Scientist: The target is a metal-sulfur cluster assembly factor from a Dehalococcoidia bacterium.

Target sequence: MEEITKEELVEVIRAQLQDVYDPEFGFNIIELGLVYDIQVNDGVAEITMTFTTPFCPYGPALIEQTRLKVLEIPEITDVKVNITFDPPWDPRVHASEDVKLLLGMTGITSLLAGGGEDLD

Starting binder sequence: RYEELAYLLEIVESLKDSEAVRELRYDIEFYLNLAKNEEIVKRATEAEFRRLMNFLERRIRRIRANQ

Backbone model:
């Protein structure tokens, strides 16, 4: 079987993007929920993604890493990365359950458990 | 701010051409385009923008040191 479906190719792309890390959080862009959409048409991948903040200093590097990782896939001939801030990134909504737990266990949970007064 | 990013672009235009200079120019142009959008600018804190400026200025200094 030499032919890959569009849906299979999207999943290959998603797997590749797990190797692209946000240097501020130390998690990959997939588990952070920064990738909003992946489309593939005629060998052209179109990735819609965001940053954790609007003027992220690592933004262009993340875009380039995303593009280069997807270009490693033989079926892909070109990659377009679209940056959007709509919706705004919210880790409570967009991040994986594992990331939400780790953020709570290392930062938010420590503040709430040690310094917070059970704010309600 | 747009004006501060435009100033950095002027500095980059004075640097000897190289791959690093082209990449930095592209990156600054990316941020200039973001800075044209008032909704994006409103959501960015001064501290976030200053952090970006410091990051870009360090890249310029590194390029100058290698030329």
């Amino acid at each position: 079987m030499e032919e890959i479906t569009k849906e299979e190719l999207v999943e290959v792309i998603r797997a590749q993007l797990q190797d692209v890390y946000d240097p501020e959080f130390g998690f990959n862009i997939i588990e952070l929920g920064l990738v909003y959409d992946i489309q593939v048409n005629d060998g052209v991948a179109e990735i819609t993604m965001t940053f954790t903040t609007p003027f992220c200093p690592y933004g262009p590097a993340l875009i380039e890493q995303t593009r280069l990782k997807v270009l490693e896939i033989p079926e892909i001939t070109d990659v377009k990365v679209n940056i959007t801030f709509d919706p705004p990134w919210d880790p409570r909504v967009h991040a994986s359950e594992d990331v939400k737990l780790l953020l709570g266990m290392t930062g938010i949970t420590s503040l709430l458990a040690g310094g917070g007064e059970d704010l309600d | 701010r747009y004006e501060e990013l435009a100033y950095l672009l002027e500095i980059v235009e004075s640097l000897k051409d190289s791959e690093a200079v082209r990449e930095l120019r592209y990156d600054i142009e990316f941020y200039l385009n973001l800075a044209k959008n008032e909704e994006i600018v409103k959501r960015a804190t001064e501290a976030e923008f200053r952090r970006l400026m410091n990051f870009l200025e360090r890249r310029i200094r590194r390029i100058r040191a290698n030329q």

All structures and binding changes here are computed predictions, not measurements.

Binder Arg51 forms a salt bridge with target Glu24 and rests against target Pro57. Does mutating arginine 51 to tyrosine sacrifice binding strength?

Colleague: No, predicted strength is preserved. Tyrosine keeps the proline contact without the salt bridge, so that charge pair seems dispensable. The starting sequence remains the working design.

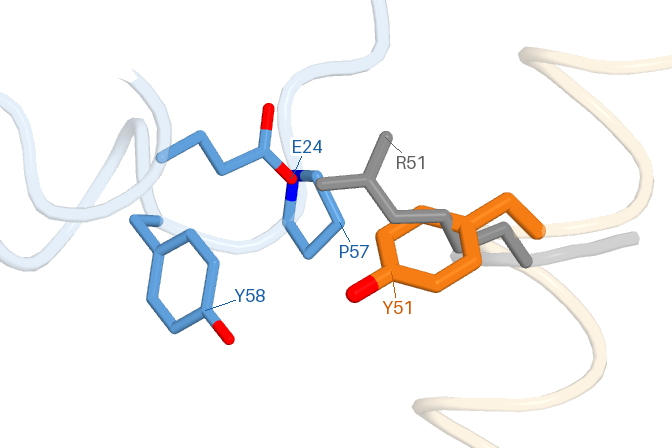
Arginine 51 to tyrosine, with the old side chain gray, the new one orange, and target Glu24, Pro57 and Tyr58 blue. Only one of the repeated predictions is pictured each time, with dashes for its possible hydrogen bonds; a bond that most other predictions lack is treated as absent in the text.

Scientist: Binder Leu52, in helix 4, touches target Phe55 and Pro57. Is the leucine 52 to phenylalanine mutant a weaker or stronger partner?

Colleague: Weaker, the prediction suggests, so leucine stays. The mutant has no reliable placement on the target, but the ring may be too bulky for this spot.

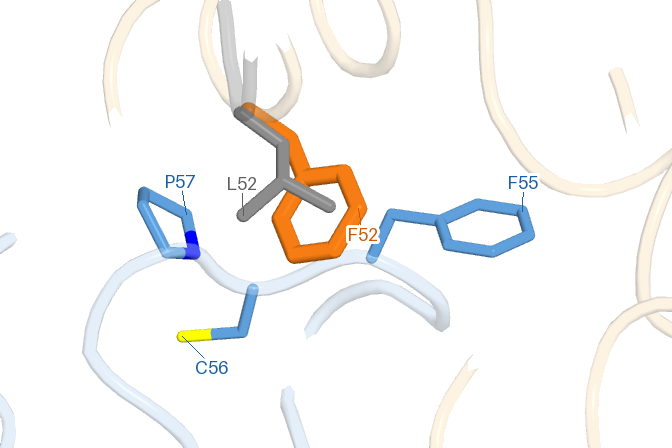
Leucine 52 to phenylalanine, beside target Phe55, Cys56 and Pro57.

Scientist: In helix 2, binder Ala35 meets target Phe55. Is alanine 35 to serine an improvement over the working design?

Colleague: No, predicted binding is on par, and alanine is kept. Serine meets the same ring, probably because it is similarly small.

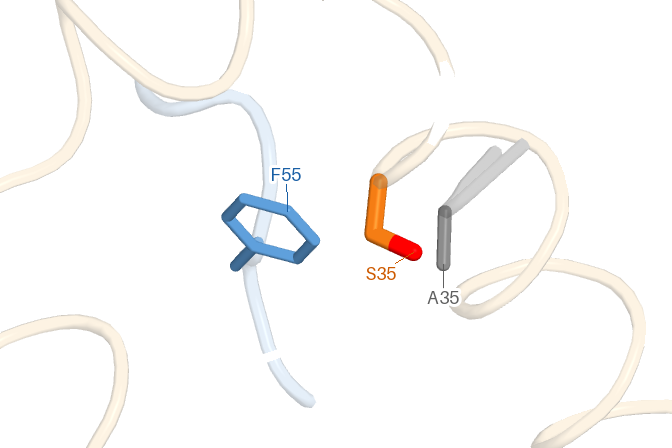
Alanine 35 to serine, beside target Phe55.

Scientist: Binder Tyr31 touches target Phe55, Cys56 and Pro60, and hydrogen-bonds to the backbone of target Cys56 and Pro57. Binder Ala35, Glu48 and Phe55 touch target Phe55, Thr53 and Pro57, respectively. Does combining tyrosine 31 to glutamate, alanine 35 to valine, glutamate 48 to methionine and phenylalanine 55 to threonine strengthen or weaken the complex?

Colleague: It greatly weakens the modelled complex, and the set is dropped. No dependable binding arrangement emerges. Losing aromatic rings beside a nonpolar loop could be costly, though no single mutation can be blamed.

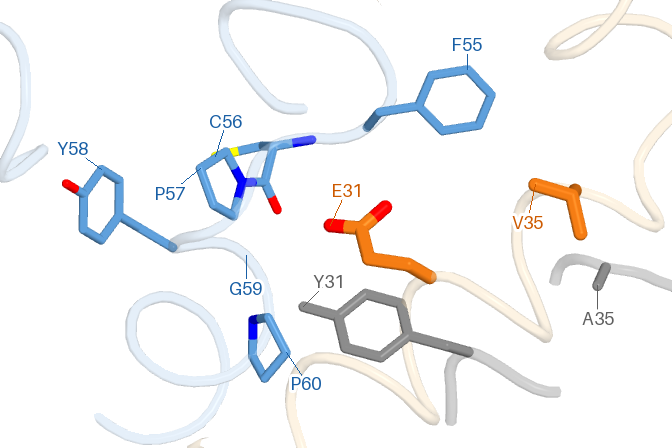
Tyrosine 31 to glutamate and alanine 35 to valine, with the target stretch from Phe55 to Pro60.

Scientist: How does tyrosine 31 to phenylalanine alone change affinity, given the tyrosine's packing and hydrogen bonds along that target loop?

Colleague: It raises predicted affinity, and this becomes the working design. The hydrogen bonds disappear, while the ring lies against target Phe55, Cys56, Pro57 and Pro60. A plain ring may settle better on this nonpolar surface, with no hydroxyl to accommodate.

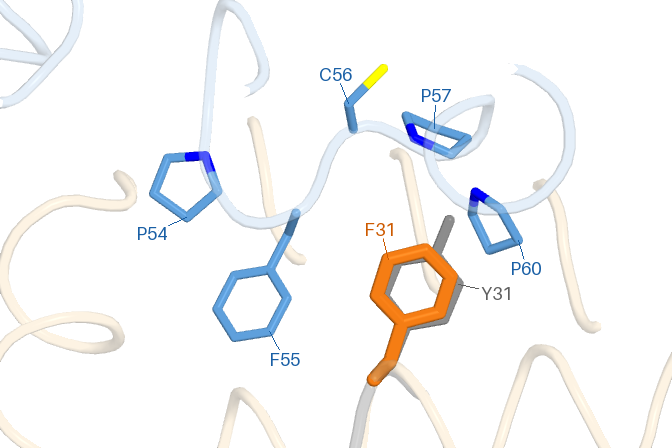
Tyrosine 31 to phenylalanine near target Phe55, Cys56, Pro57 and Pro60, with the old binder overlaid on the new pose.

Scientist: With binder Phe31 covering those target residues, does phenylalanine 31 to leucine sacrifice binding strength?

Colleague: Yes, a great deal of predicted strength is lost, so Phe31 stays. The mutant's position on the target is uncertain. Leucine is also hydrophobic, which suggests that the ring's broad, flat shape matters.

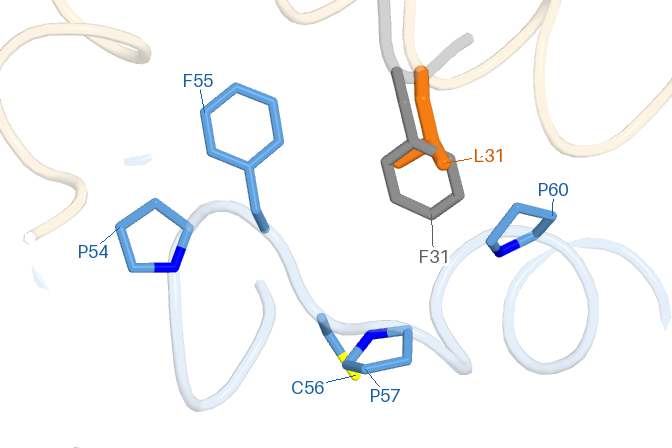
Phenylalanine 31 to leucine, near target Phe55, Cys56, Pro57 and Pro60.

Scientist: Binder Leu34, a turn along helix 2, contacts target Phe55 and Phe85. Is the leucine 34 to serine mutant a weaker or stronger partner?

Colleague: Much weaker, by prediction, and it is set aside. There is no trustworthy structure to inspect, but a small polar side chain would presumably leave those target rings poorly covered.

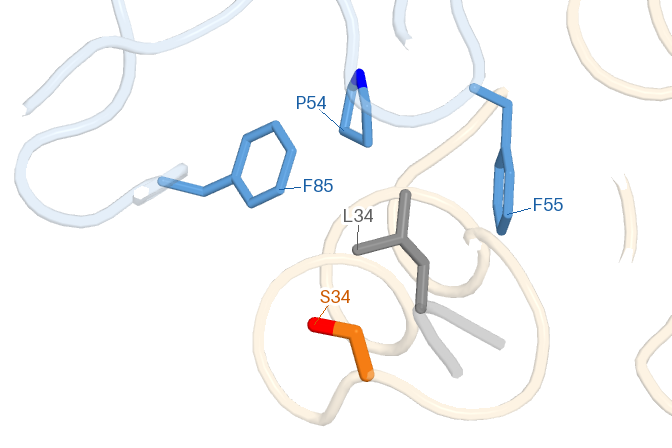
Leucine 34 to serine near target Pro54, Phe55 and Phe85, with the mutant overlaid on the earlier design's pose.

Scientist: In helix 3, binder Arg43 hydrogen-bonds to the backbone of target Phe85 and touches target Pro88. Is arginine 43 to glutamine an improvement?

Colleague: Yes, a large improvement in predicted binding, and it joins the working design. Glutamine retains both interactions and also reaches target Pro54, while binder Glu48 gains a hydrogen bond to target Thr53. The shorter, neutral side chain may let the surfaces fit more closely.

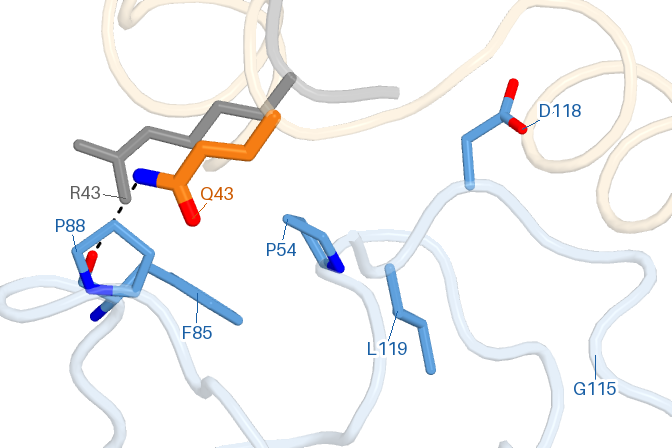
Arginine 43 to glutamine, with target residues including Pro54, Phe85 and Pro88.

Scientist: Binder Arg1 and Val41 only graze target Phe55. Binder Leu34 contacts target Phe55 and Phe85, and binder Ile40 contacts target Pro54 and Phe85. Do arginine 1 to proline, leucine 34 to isoleucine, isoleucine 40 to valine and valine 41 to alanine together strengthen or weaken the complex?

Colleague: They strengthen the modelled complex, and all four are carried forward. Binder Pro1 and Ala41 now sit against target Phe55, binder Ile34 adds target Pro54, and binder Val40 keeps its predecessor's partners. The fit around the target loop may be snugger, but the credit belongs to the group.

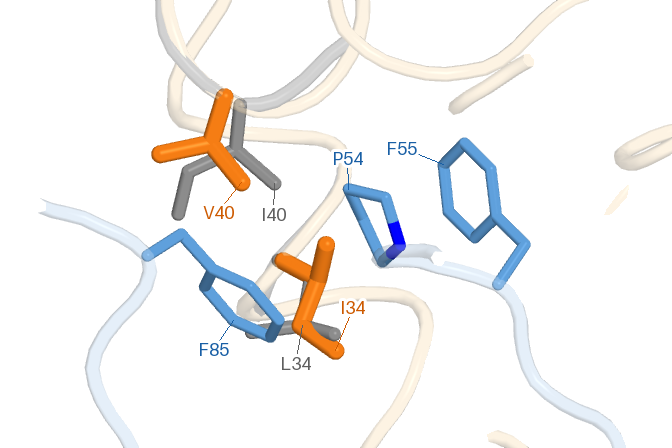
Leucine 34 to isoleucine and isoleucine 40 to valine, beside target Pro54, Phe55 and Phe85.

Scientist: Binder Pro1, Ala41, Phe49 and Leu52 all contact target Phe55, and the leucine also meets target Pro57. How does affinity change with proline 1 to aspartate, alanine 41 to serine, phenylalanine 49 to aspartate and leucine 52 to glycine?

Colleague: Predicted affinity falls sharply, so none is kept. Binder Ser41 and Asp49 still meet target Phe55, but binder Gly52 hardly reaches it and binder Asp1 has no consistent partner. Together the mutations probably strip away the ring's hydrophobic surroundings.

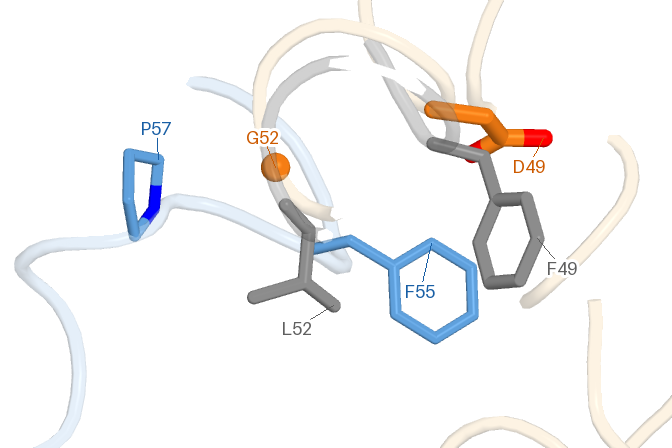
Leucine 52 to glycine and phenylalanine 49 to aspartate, near target Phe55 and Pro57.

Scientist: Binder Val40 lies against target Pro54 and Phe85. Does valine 40 to leucine sacrifice binding strength?

Colleague: Yes, computed strength drops, and valine stays. Leucine touches the same residues, but binder Gln43 loses its hydrogen bond to the backbone of target Phe85. The longer side chain may nudge that pair apart.

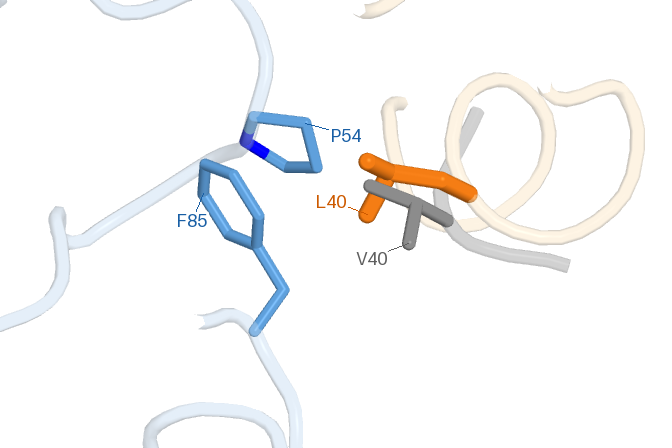
Valine 40 to leucine, beside target Pro54 and Phe85.

Scientist: Take leucine 52 to glutamate, where the binder's leucine meets target Phe55 and Pro57. Is that mutant a weaker or stronger partner?

Colleague: Far weaker in the prediction, so the working design stands. Glutamate reaches both residues, but binder Phe31 loses touch with target Pro57. Burying a charge against nonpolar rings is likely costly even when the side chain fits.

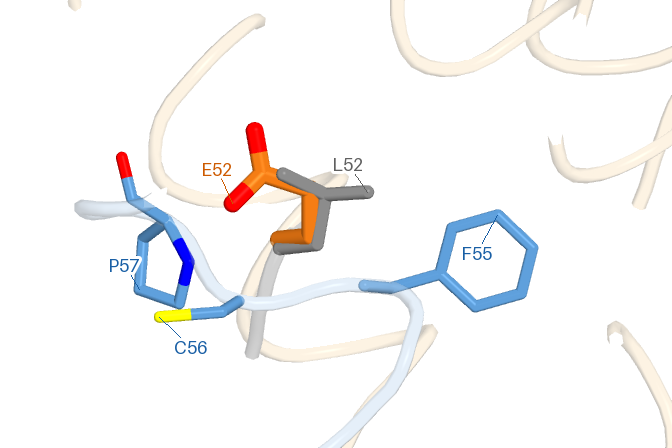
Leucine 52 to glutamate, beside target Phe55, Cys56 and Pro57.

Scientist: Binder Phe31 covers target Phe55, Cys56, Pro57 and Pro60. Between them, binder Phe49, Leu52 and Phe55 contact target Phe55, Pro57 and Tyr58. Is combining phenylalanine 31 to valine, phenylalanine 49 to aspartate, leucine 52 to methionine and phenylalanine 55 to valine an improvement?

Colleague: No, it's a big step backward in predicted binding, and it is discarded. Binder Val31 reaches only target Phe55, while the other replacements keep their partners. Elsewhere, binder Tyr26, Phe30 and Leu56 pick up target Pro60, Gly59 and Pro57, respectively, while binder Asp27 loses target Pro60 and binder Gln43 loses target Pro54. The interface may be shifting to fill space the rings vacated, though the individual effects cannot be separated.

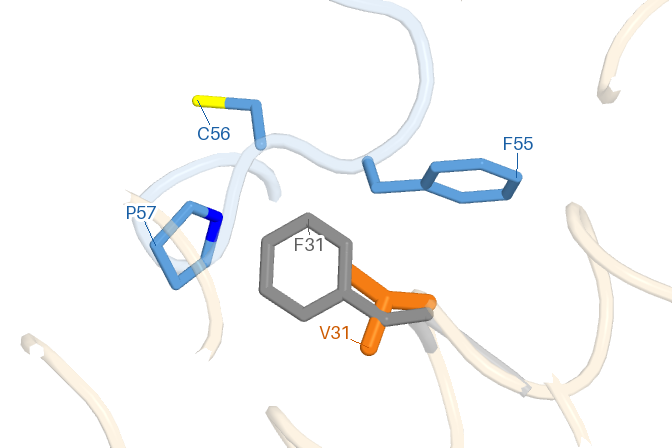
Phenylalanine 31 to valine near target Phe55, Cys56 and Pro57, with the old binder overlaid on the new pose.

Scientist: Binder Glu10, in helix 1, makes no lasting contact with the target. Does glutamate 10 to arginine strengthen or weaken the complex?

Colleague: It is predicted to do neither, so glutamate remains. The arginine finds no regular partner either, although binder Arg51 gains packing against target Glu24. The charge reversal probably lies too far from the interface to matter.

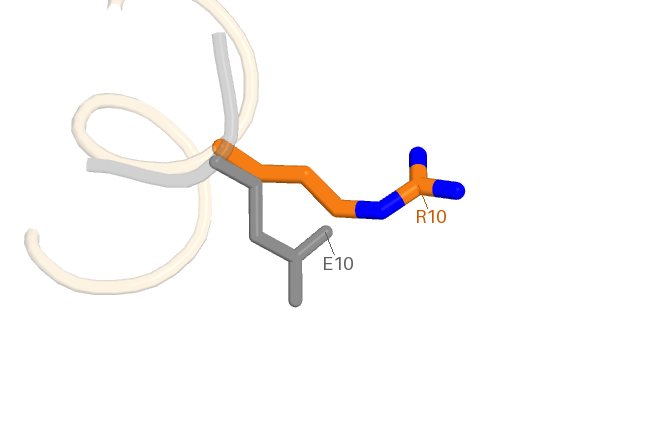
Glutamate 10 to arginine, with no target residue near enough to be drawn.

Scientist: Binder Phe30 contacts target Phe51, Pro60, Ile63 and Ile83, and binder Gln43 engages target Pro54, Pro88 and the Phe85 backbone. Binder Ala44 and Leu52 touch target Phe55, with the leucine also on target Pro57. How do phenylalanine 30 to tyrosine, glutamine 43 to glutamate, alanine 44 to methionine and leucine 52 to lysine together change affinity?

Colleague: They lower expected affinity steeply and are not adopted. The mutant cannot be placed with confidence. Added charge, polarity and bulk against a nonpolar surface could each contribute.

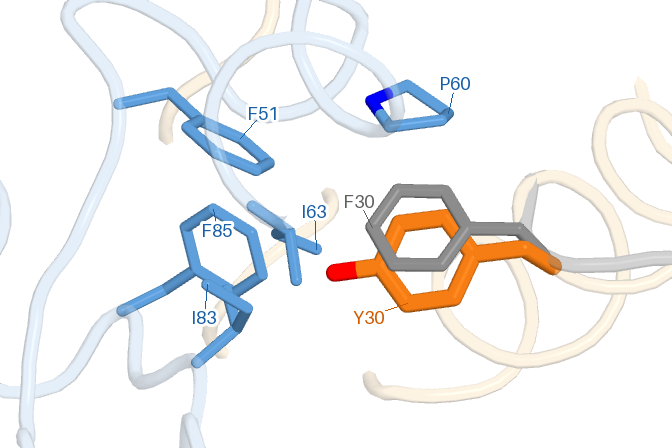
Phenylalanine 30 to tyrosine near target Phe51, Pro60, Ile63 and Ile83, with the mutant overlaid on the earlier design's pose.

Scientist: Binder Leu52 rests on target Phe55 and Pro57. Does leucine 52 to isoleucine sacrifice binding strength?

Colleague: Yes, the predicted loss is large, and leucine is retained. Isoleucine keeps both contacts, but binder Pro1 loses target Phe55 and binder Phe31 loses target Pro60. The two side chains are the same size, so branching nearer the backbone may disturb the surrounding fit.

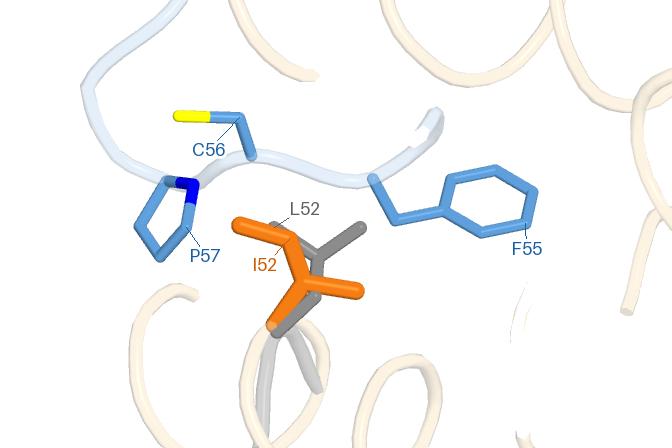
Leucine 52 to isoleucine near target Phe55, Cys56 and Pro57, with the old binder overlaid on the new pose.

Scientist: Which design comes out best overall?

Colleague: The working design with Pro1, Phe31, Ile34, Val40, Ala41 and Gln43, which is predicted to bind far better than the start, with a confidently modelled interface.

Its sequence: PYEELAYLLEIVESLKDSEAVRELRYDIEFFLNIAKNEEVAKQATEAEFRRLMNFLERRIRRIRANQ

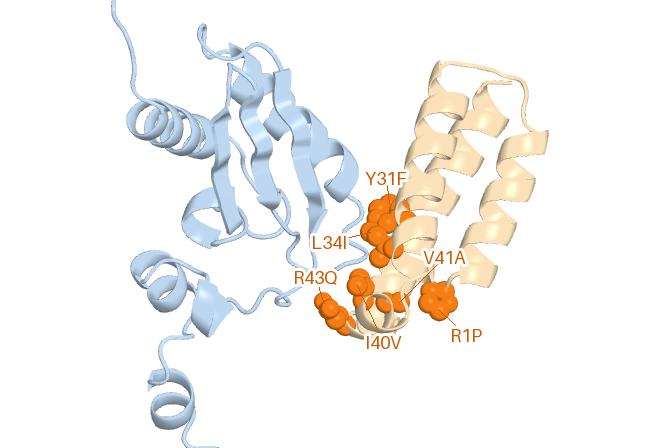
The whole final complex, with the target pale blue, the binder pale orange, and side chains that differ from the start as orange spheres.

Scientist: What does this target want from a binder?

Colleague: The predictions favor a closely fitted hydrophobic surface around target Pro54, Phe55, Pro57, Pro60 and Phe85. On the binder, that means phenylalanine at 31, a branched hydrophobic residue at 34, valine over leucine at 40, and leucine at 52, where even isoleucine fares badly. At 43 they favor glutamine, which combines packing with a hydrogen bond to the target backbone. Binder Phe30, Phe49 and Phe55 add aromatic packing, though none is tested alone, and small residues at binder positions 35, 41 and 44 border target Phe55.

Binder positions 10 and 51 tolerate the substitutions tried, as does 35 with serine. The predictions disfavor removing the ring at 31, putting a small polar residue at 34, or changing the shape or charge at 52.